# Reshaping an antibody interface on an actinomycete peptidase domain

The target, a peptidase S24/S26A/S26B/S26C domain-containing protein from Actinomycetes: MRFFAARVSGPSMVPTLRSGDLILARRTTSARPGDVVVARFRSRPDLLVVKRVVRAEAGGWWLVSDNGLTSDDSRAYGVADVVGRVIARYWPSPRSVMRHKGTGVTEP

The starting antibody Fv, with heavy (HC) and light (LC) variable domains: VH: QVQLQESGPGLVKPSETLSLTCAVSGHSITSANNLGWIRQPPGRGLEWIGSIYRGGRTYTNPSLKSRATISVDTSKNQFSLKLNSVTAADTAVYYCARSDEDISFFAYWGQGTLVTVSS VL: DIQLTQSPSFLSASVGDRVTIICRASQGILKYLAWYQQKPGKAPKLLIYAASYLQSGVPSRFSGSGSGTEFTLTISSLQPEDFATYYCQQDFDKPQTFGQGTKVEIK

In silico complex, binder last:
């Protein structure tokens, strides 16, 4: 099983992740509702994004930002393909990145 | 400064097509995250008809069973609603609305136009 | 579809009262919730967006809180002009949905 690191850019995942955070992700193409993922929108294939999974759609994933403000996610860009599941931020300080189960309850 | 105005016929016969246009002044519609149509039957609650999000993607309420089409004309700074095969159940006040540039919720609303579906 | 259920559907209160309206979502919606005020014969007016942010021009007696599945709108000191129907709305997933509304009457 392979892992990779990435740096968060922009405010879309506030408060879960902030711009400049360094994250650890498990490489996978599958996800569950509530996972935080590294993904590519099919309409913007040159850009990696960090978003939260809402559900499966059209053989890929419907994603939203955590910040509650913008629609700079699947609402604007459609279906995405998952590259990895985010498991932790390790910089500026270590913190688990929680999956949101069905009712919005955060789990470790 | 940002103003929205609905226009279109106030009376539509059953089985015909309801057609409305929203003219936007004071801001480009291409800068909004969300352009929407919402209706309210007399004395009842609000029902989302559909939205155009930034980038041109359009979604409509499945409860309308594909009868609704929303389109944009950027050269006129307008967006429109067509609702096919109307019945009396489609009688409502119809609102157009738009978001700000940095939120997805409807910050600006038209005044609303009553559309009556009657023989 | 995400159902939003408001509590109460109707309330009557006096000027100066603290009023609290609850919106419950049938599944988690993060903070993708807005509150609108609608007076008879008028379009809805945005009060609160992203659960807790006050829209420009809205009096500070209005506040919102919550995330996930339960959200509140609070009016800290009810004024005569606050007679209206209040709606919550989500834009977490399509279709966008509104609560059934809460009618607030001033005694």
């Amino acid at each position: 099983m392979r892992f990779f690191a990435a740096r968060v850019s922009g405010p879309s995942m506030v408060p879960t992740l902030r711009s400049g955070d360094l994250i650890l992700a498990r490489r996978t193409t599958s996800a569950r509702p509530g996972d935080v993922v590294v993904a590519r929108f099919r309409s913007r294939p040159d850009l990696l994004v960090v978003k939260r999974v809402v559900r499966a759609e059209a053989g890929g994933w419907w994603l939203v930002s955590d910040n509650g403000l913008t629609s700079d996610d699947s609402r604007a860009y459609g279906v995405a393909d998952v590259v990895g599941r985010v498991i932790a931020r390790y910089w500026p300080s270590p913190r688990s990145v929680m999956r949101h189960k069905g009712t919005g309850v955060t789990e470790p | 400064q940002v103003q929205l105005q609905e226009s279109g016929p106030g009376l539509v016969k059953p089985s015909e097509t309801l057609s409305l246009t929203c003219a936007v002044s004071g801001h480009s519609i291409t800068s909004a995250n969300n352009l929407g149509w919402i209706r309210q039957p007399p004395g009842r609650g609000l029902e989302w008809i559909g939205s155009i999000y930034r980038g041109g993607r359009t979604y409509t309420n499945p409860s309308l069973k594909s009868r609704a089409t929303i389109s944009v004309d950027t050269s006129k700074n307008q967006f429109s609603l067509k609702l096919n095969s109307v019945t009396a159940a489609d009688t409502a006040v119809y609102y157009c609305a738009r978001s700000d540039e940095d939120i997805s919720f409807f910050a600006y609303w038209g005044q609303g136009t009553l559309v009556t579906v009657s023989s | 579809d995400i159902q939003l259920t408001q509590s109460p559907s109707f309330l009557s209160a006096s000027v100066g009262d603290r009023v609290t309206i609850i919106c419950r979502a049938s599944q988690g919606i993060l903070k993708y919730l807005a509150w609108y005020q609608q007076k008879p014969g008028k379009a809805p007016k945005l009060l609160i967006y992203a659960a807790s942010y006050l829209q420009s021009g809205v009096p500070s007696r209005f506040s919102g809180s919550g995330s996930g599945t339960e959200f509140t709108l609070t009016i800290s000191s009810l004024q005569p002009e606050d007679f209206a129907t209040y709606y919550c709305q989500q834009d977490f997933d399509k279709p966008q949905t509104f609560g059934q509304g809460t009618k607030v009457e001033i005694k």

The site comprised target strand residues between Val54 and Val64, a loop from Ser65 to Asp73, and a short helix from Ser74 to Tyr77. Numbering is sequential along each chain, and antibody residues are marked HC or LC. All structures and binding outcomes here came from computational prediction, and none was measured.

## Contacts with the target's loop and helix

The first candidate, HC N33T + LC L30G, was predicted to bind far more weakly than the starting design. HC Asn33 had made a backbone hydrogen bond to target Ser71, while LC Leu30 had only grazed the target. The variant could not be placed reliably, and neither substitution could be blamed alone.

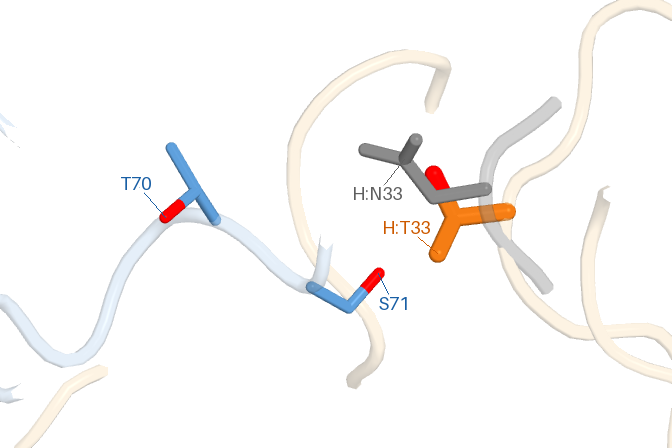
HC N33T near target Thr70 and Ser71, with the old side chain gray, the new one orange and target residues blue. Only one of the repeated predictions is pictured each time, with dashes for its possible hydrogen bonds; the text follows the consensus of the predictions, so the two can differ.

Given HC S104K, the model expected diminished binding. HC Ser104 had paired backbone to backbone with target Leu69. Lysine instead lay against target Thr70, Ser71 and Arg75, and the salt bridge from LC Asp91 to Arg75 disappeared. A long, positive side chain probably fitted poorly beside the arginine.

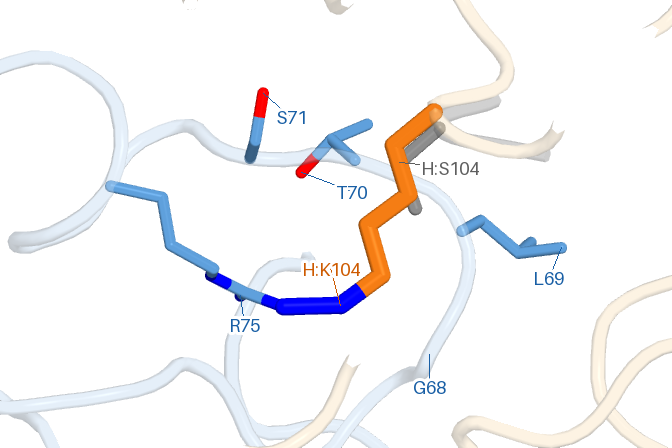
HC S104K with target Leu69, Thr70, Ser71 and Arg75.

The HC R57T candidate was dropped, with weaker predicted binding. HC Arg57 had stretched across target Ala76, Tyr77 and Gly78. Threonine hydrogen-bonded to the Ala76 backbone but packed only on that residue, and LC Ala50 lost its packing on target Leu69. The new bond apparently did not repay the lost coverage.

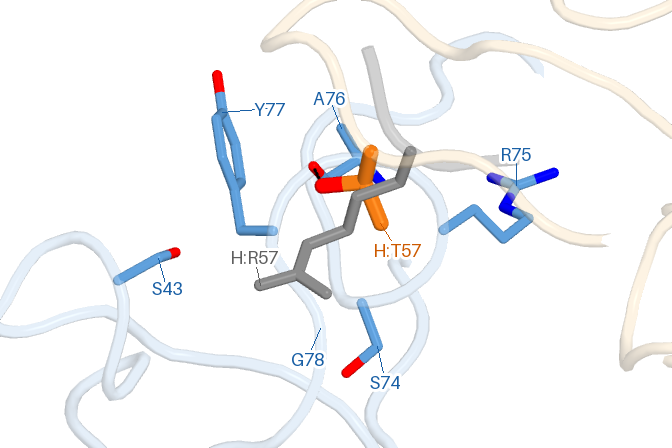
HC R57T with target Ala76, Tyr77 and Gly78.

Incorporating HC Y59K + LC Y32L was predicted to reduce affinity sharply. Both tyrosines had packed on target Arg75, with HC Tyr59 also resting on target Trp62 and hydrogen-bonding to the helix backbone. LC Tyr32 had hydrogen-bonded to Arg75 and the target Ser65 backbone. No dependable complex emerged without them, though their separate contributions remained unknown.

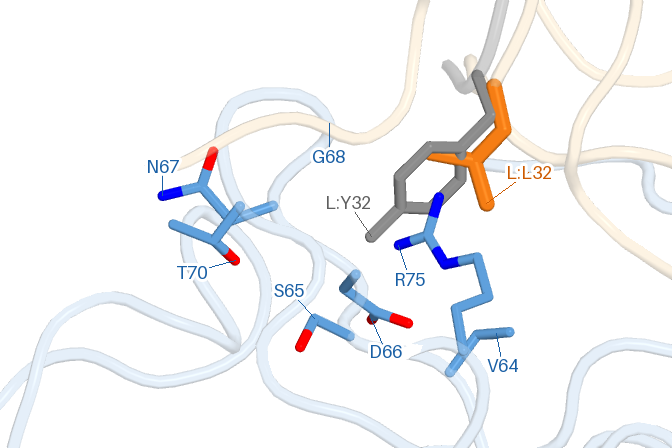
LC Y32L with target Val64, Ser65, Gly68 and Arg75.

## The LC CDR3 loop

With LC F92W, modelled affinity was far lower than that of the running best. LC Phe92 had packed on target Val54 and Val64, a natural hydrophobic match. Tryptophan left the binding arrangement uncertain, perhaps because its larger ring system did not fit this patch.

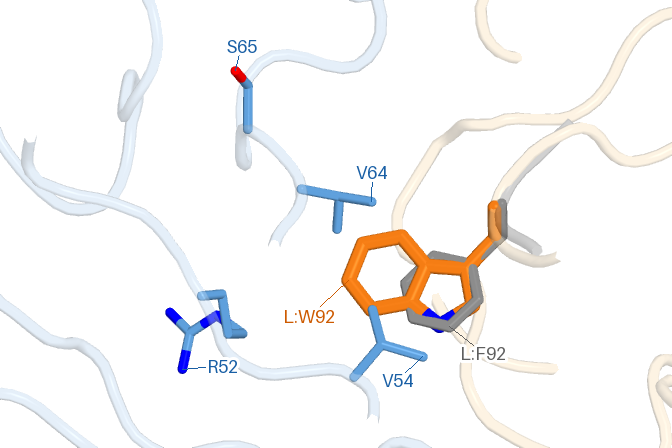
LC F92W with target Arg52, Val54, Val64 and Ser65.

The LC D91N candidate was predicted to bind more tightly and became the running best. Asparagine kept the backbone hydrogen bond to target Arg75 but gave up aspartate's salt bridge, while LC Tyr32 gained a hydrogen bond to the target Thr70 backbone. Burying a charge costs favorable contact with water, so a neutral amide may have been easier to accommodate.

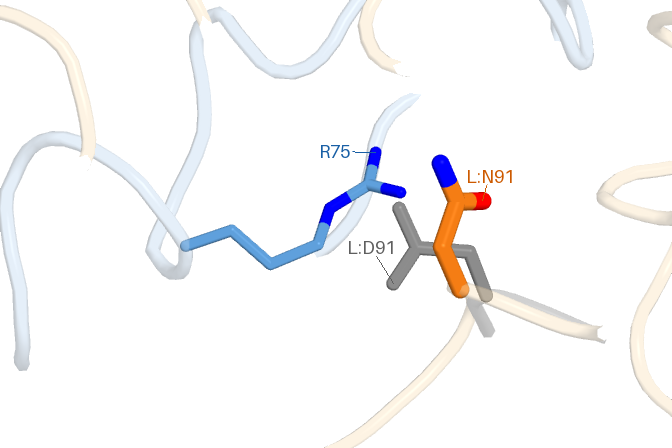
LC D91N with target Arg75.

## Around the edges of the site

Given HC Y53S + LC Y53W, the model expected weaker binding. HC Tyr53 had covered target Ser71, Arg75 and Ala76, whereas serine reached only Ala76. HC Arg57 also lost its packing on Ala76, and HC Tyr59 its hold on Arg75. LC Trp53 rested on target Leu69 as the tyrosine had. The contacts pointed toward the HC substitution as the cause, but it was not tested alone.

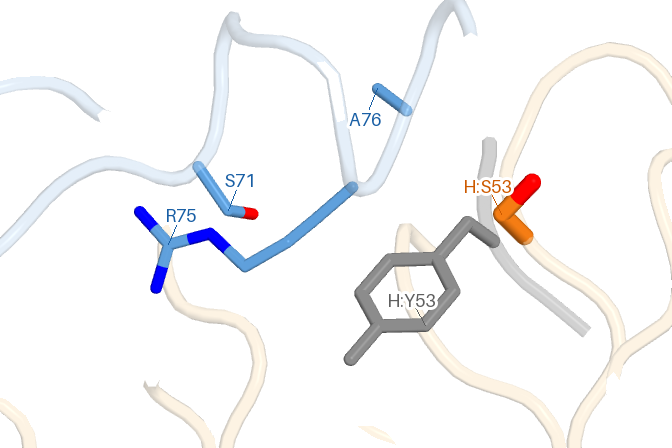
HC Y53S with target Ser71, Arg75 and Ala76.

LC L30F was set aside, with poorer predicted binding. Leucine had merely brushed the target, while phenylalanine packed against target Arg52, Asp66 and His100. More contact did not help, possibly because it pressed a nonpolar ring against polar and charged groups.

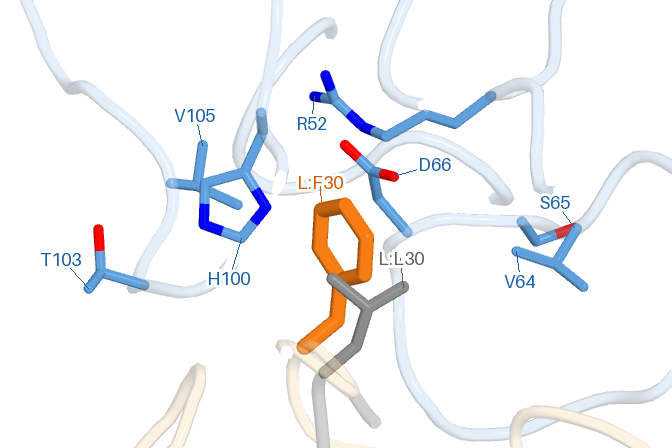
LC L30F with target Arg52, Asp66, His100 and their neighbors.

Incorporating LC F92N was expected to cut affinity severely. The phenylalanine had packed on target Val54, Val64 and Thr103, and with asparagine there was no trustworthy placement. Together with the tryptophan result, this suggested that the patch needed both hydrophobic character and a particular size.

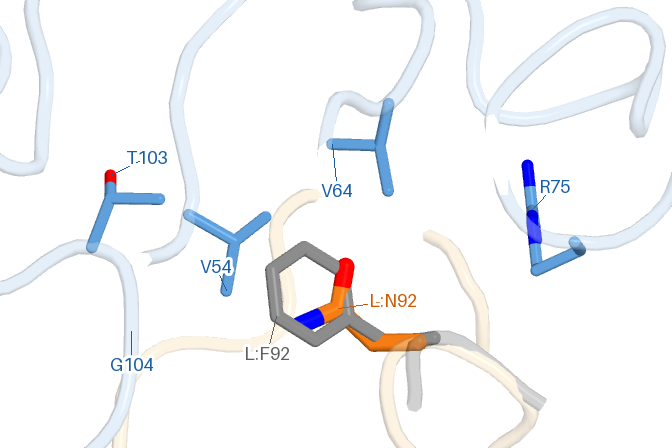
LC F92N, laid onto the earlier design's pose, with target Val54, Val64 and Thr103.

For HC N33Q, computed affinity was higher, and this candidate became the running best. HC Asn33 had by then been making only slight contact with target Ser71. Glutamine packed on target Thr70 and hydrogen-bonded to both the backbone and side chain of Ser71. Its extra methylene probably brought the amide within reach.

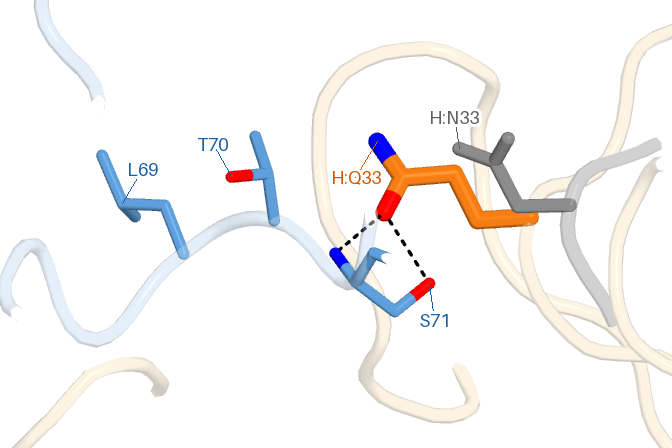
HC N33Q with target Leu69, Thr70 and Ser71.

Against the running best, LC Y53N + P95V was predicted to bind more tightly, and both substitutions were carried forward. LC Asn53 only skimmed target Leu69, where tyrosine had packed, and neither residue at LC position 95 made steady target contact.

Elsewhere, LC Asn91 gained a hydrogen bond to target Arg75, and LC Asp93 gained one to target Trp62. LC Tyr32 added packing on target Val64 but lost hydrogen bonds to Arg75 and the target's Gly68 and Thr70 backbone. Removing proline may have let the CDR3 loop settle differently, but neither substitution could be credited alone.

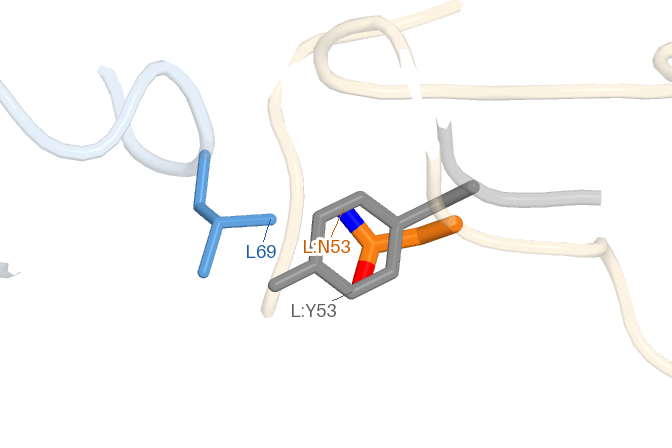
LC Y53N with target Leu69.

## Target Arg75 and its surroundings

Given LC Y32K, the model expected diminished binding. LC Tyr32 had packed on target Val64, Ser65, Gly68 and Arg75. Lysine kept the hydrogen bond to the Ser65 backbone and added one to that of target Asn67, but lost the packing and brought positive charge near Arg75. LC Asn91 also lost a hydrogen bond to Arg75. New bonds from HC Gln33 to target Thr70 and HC Arg57 to the target Ala76 backbone apparently did not compensate.

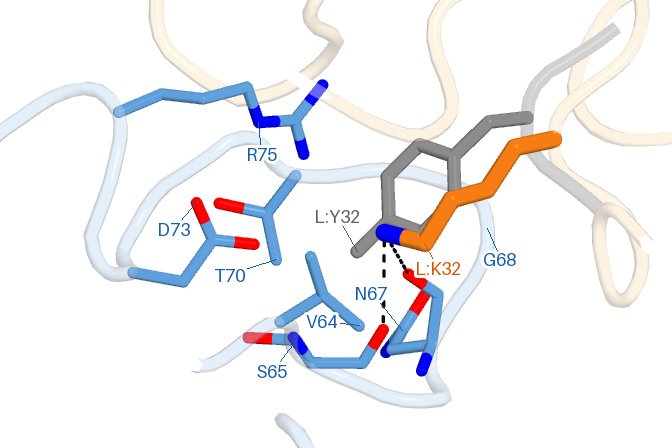
LC Y32K with target Val64, Ser65, Asn67 and Arg75.

LC Y32E was discarded, with far weaker predicted binding. Glutamate formed a salt bridge with target Arg75 but sat near the like charge of target Asp73 and retained packing only on target Gly68. HC Ser104 also lost a hydrogen bond to the target Leu69 backbone. Since both charges fared poorly, the position seemed to favor tyrosine's broad, neutral ring.

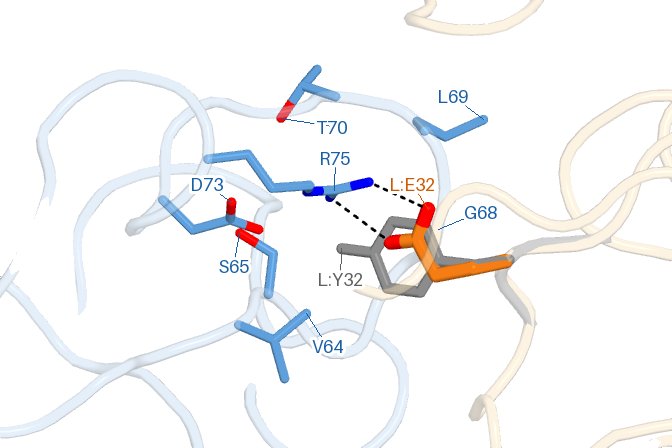
LC Y32E with target Gly68, Asp73 and Arg75.

Incorporating HC D102S left predicted affinity about the same, so the running best stood. Aspartate and serine alike only grazed target Leu69 and Thr70, which suggested that this side chain contributed little.

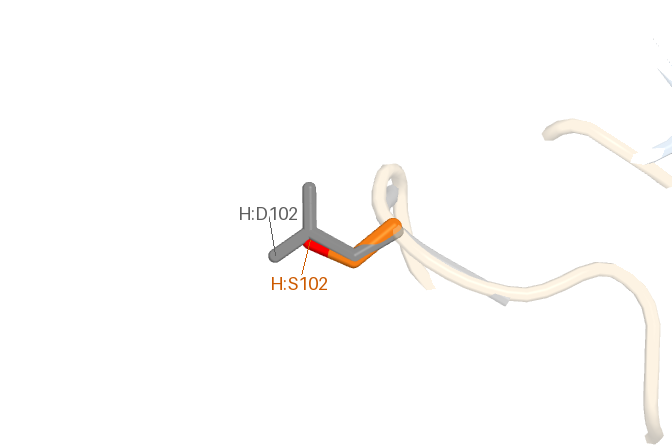
HC D102S, with no target residue close enough to be drawn.

With HC S104N + LC Y32F, modelled affinity was lower. HC Asn104 kept the backbone pairing with target Leu69 and packed on target Thr70, but lost serine's additional hydrogen bond to the Leu69 backbone. LC Phe32 preserved most of the ring packing but lost target Val64 and the bond to the target Ser65 backbone. LC Asn91 again lost a hydrogen bond to target Arg75. Either missing hydroxyl could have mattered.

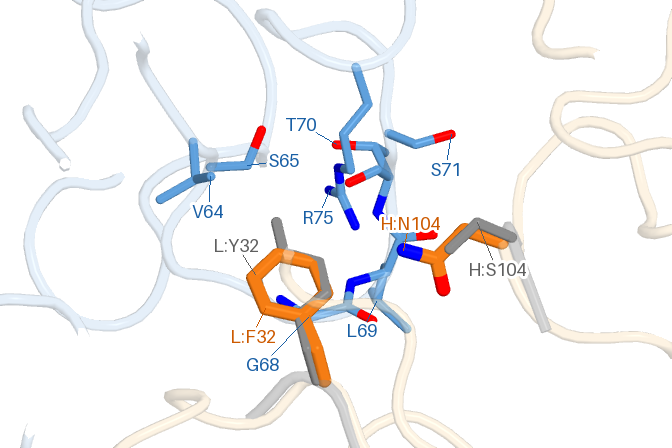
LC Y32F and HC S104N with target Val64, Ser65, Leu69, Thr70 and Arg75.

The LC D93P candidate was predicted to bind far more weakly than the running best. LC Asp93 had formed a salt bridge with target Arg55 and a hydrogen bond to target Trp62. Proline only packed on target Val54 and Trp62, and LC Asn91 lost a hydrogen bond to target Arg75. The missing polar contacts and a stiffer backbone may both have contributed.

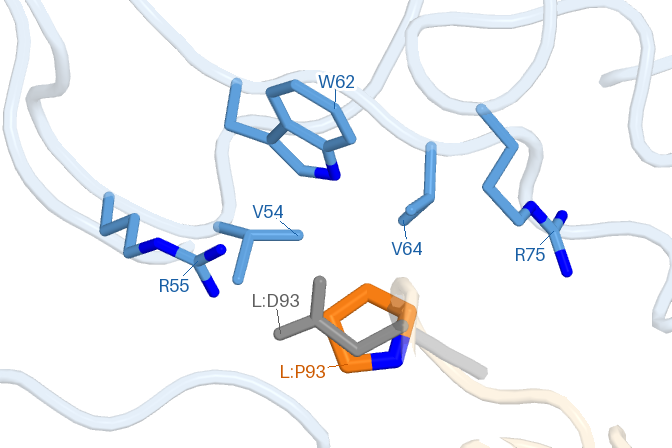
LC D93P with target Val54, Arg55, Trp62 and Arg75.

## The complex as a whole

The best design carried HC N33Q + LC Y53N + LC D91N + LC P95V. It was predicted to bind far better than the starting design, with a confidently modelled interface.

Its sequence: VH: QVQLQESGPGLVKPSETLSLTCAVSGHSITSAQNLGWIRQPPGRGLEWIGSIYRGGRTYTNPSLKSRATISVDTSKNQFSLKLNSVTAADTAVYYCARSDEDISFFAYWGQGTLVTVSS VL: DIQLTQSPSFLSASVGDRVTIICRASQGILKYLAWYQQKPGKAPKLLIYAASNLQSGVPSRFSGSGSGTEFTLTISSLQPEDFATYYCQQNFDKVQTFGQGTKVEIK

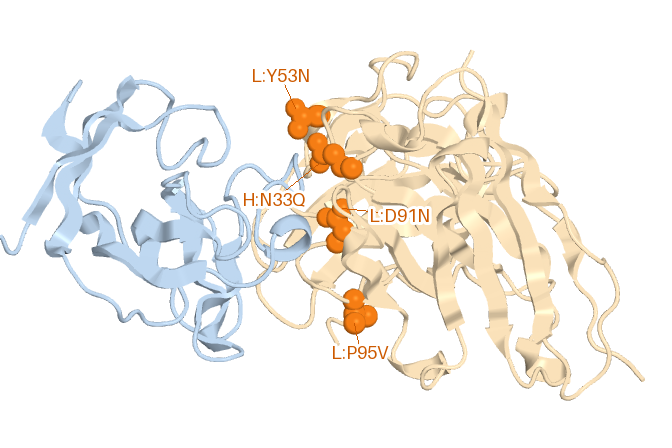
The final complex, with the target pale blue, the binder pale orange and side chains that differ from the start shown as orange spheres.

## What this target wants from a binder

The predictions favored neutral, aromatic surroundings for target Arg75, with tyrosines at LC 32, HC 53 and HC 59 and asparagine at LC 91. The evidence was strongest for LC Tyr32, as the HC tyrosines were replaced only in paired substitutions.

On the target's strands, they favored LC Phe92 against Val54 and Val64, and LC Asp93 beside Arg55 and Trp62. Along the target's loop, they favored a small serine at HC 104 to bond with the Leu69 backbone and a glutamine at HC 33 to reach Ser71. The long HC Arg57 suited the target's Ala76 to Gly78 stretch, and LC Asn53 and Val95 were supported only together.

The predictions argued against lysine near target Arg75, either charge at LC 32, tryptophan or asparagine at LC 92, proline at LC 93 and phenylalanine at LC 30. At this site, a new salt bridge or hydrogen bond was a poor trade when it cost broad packing.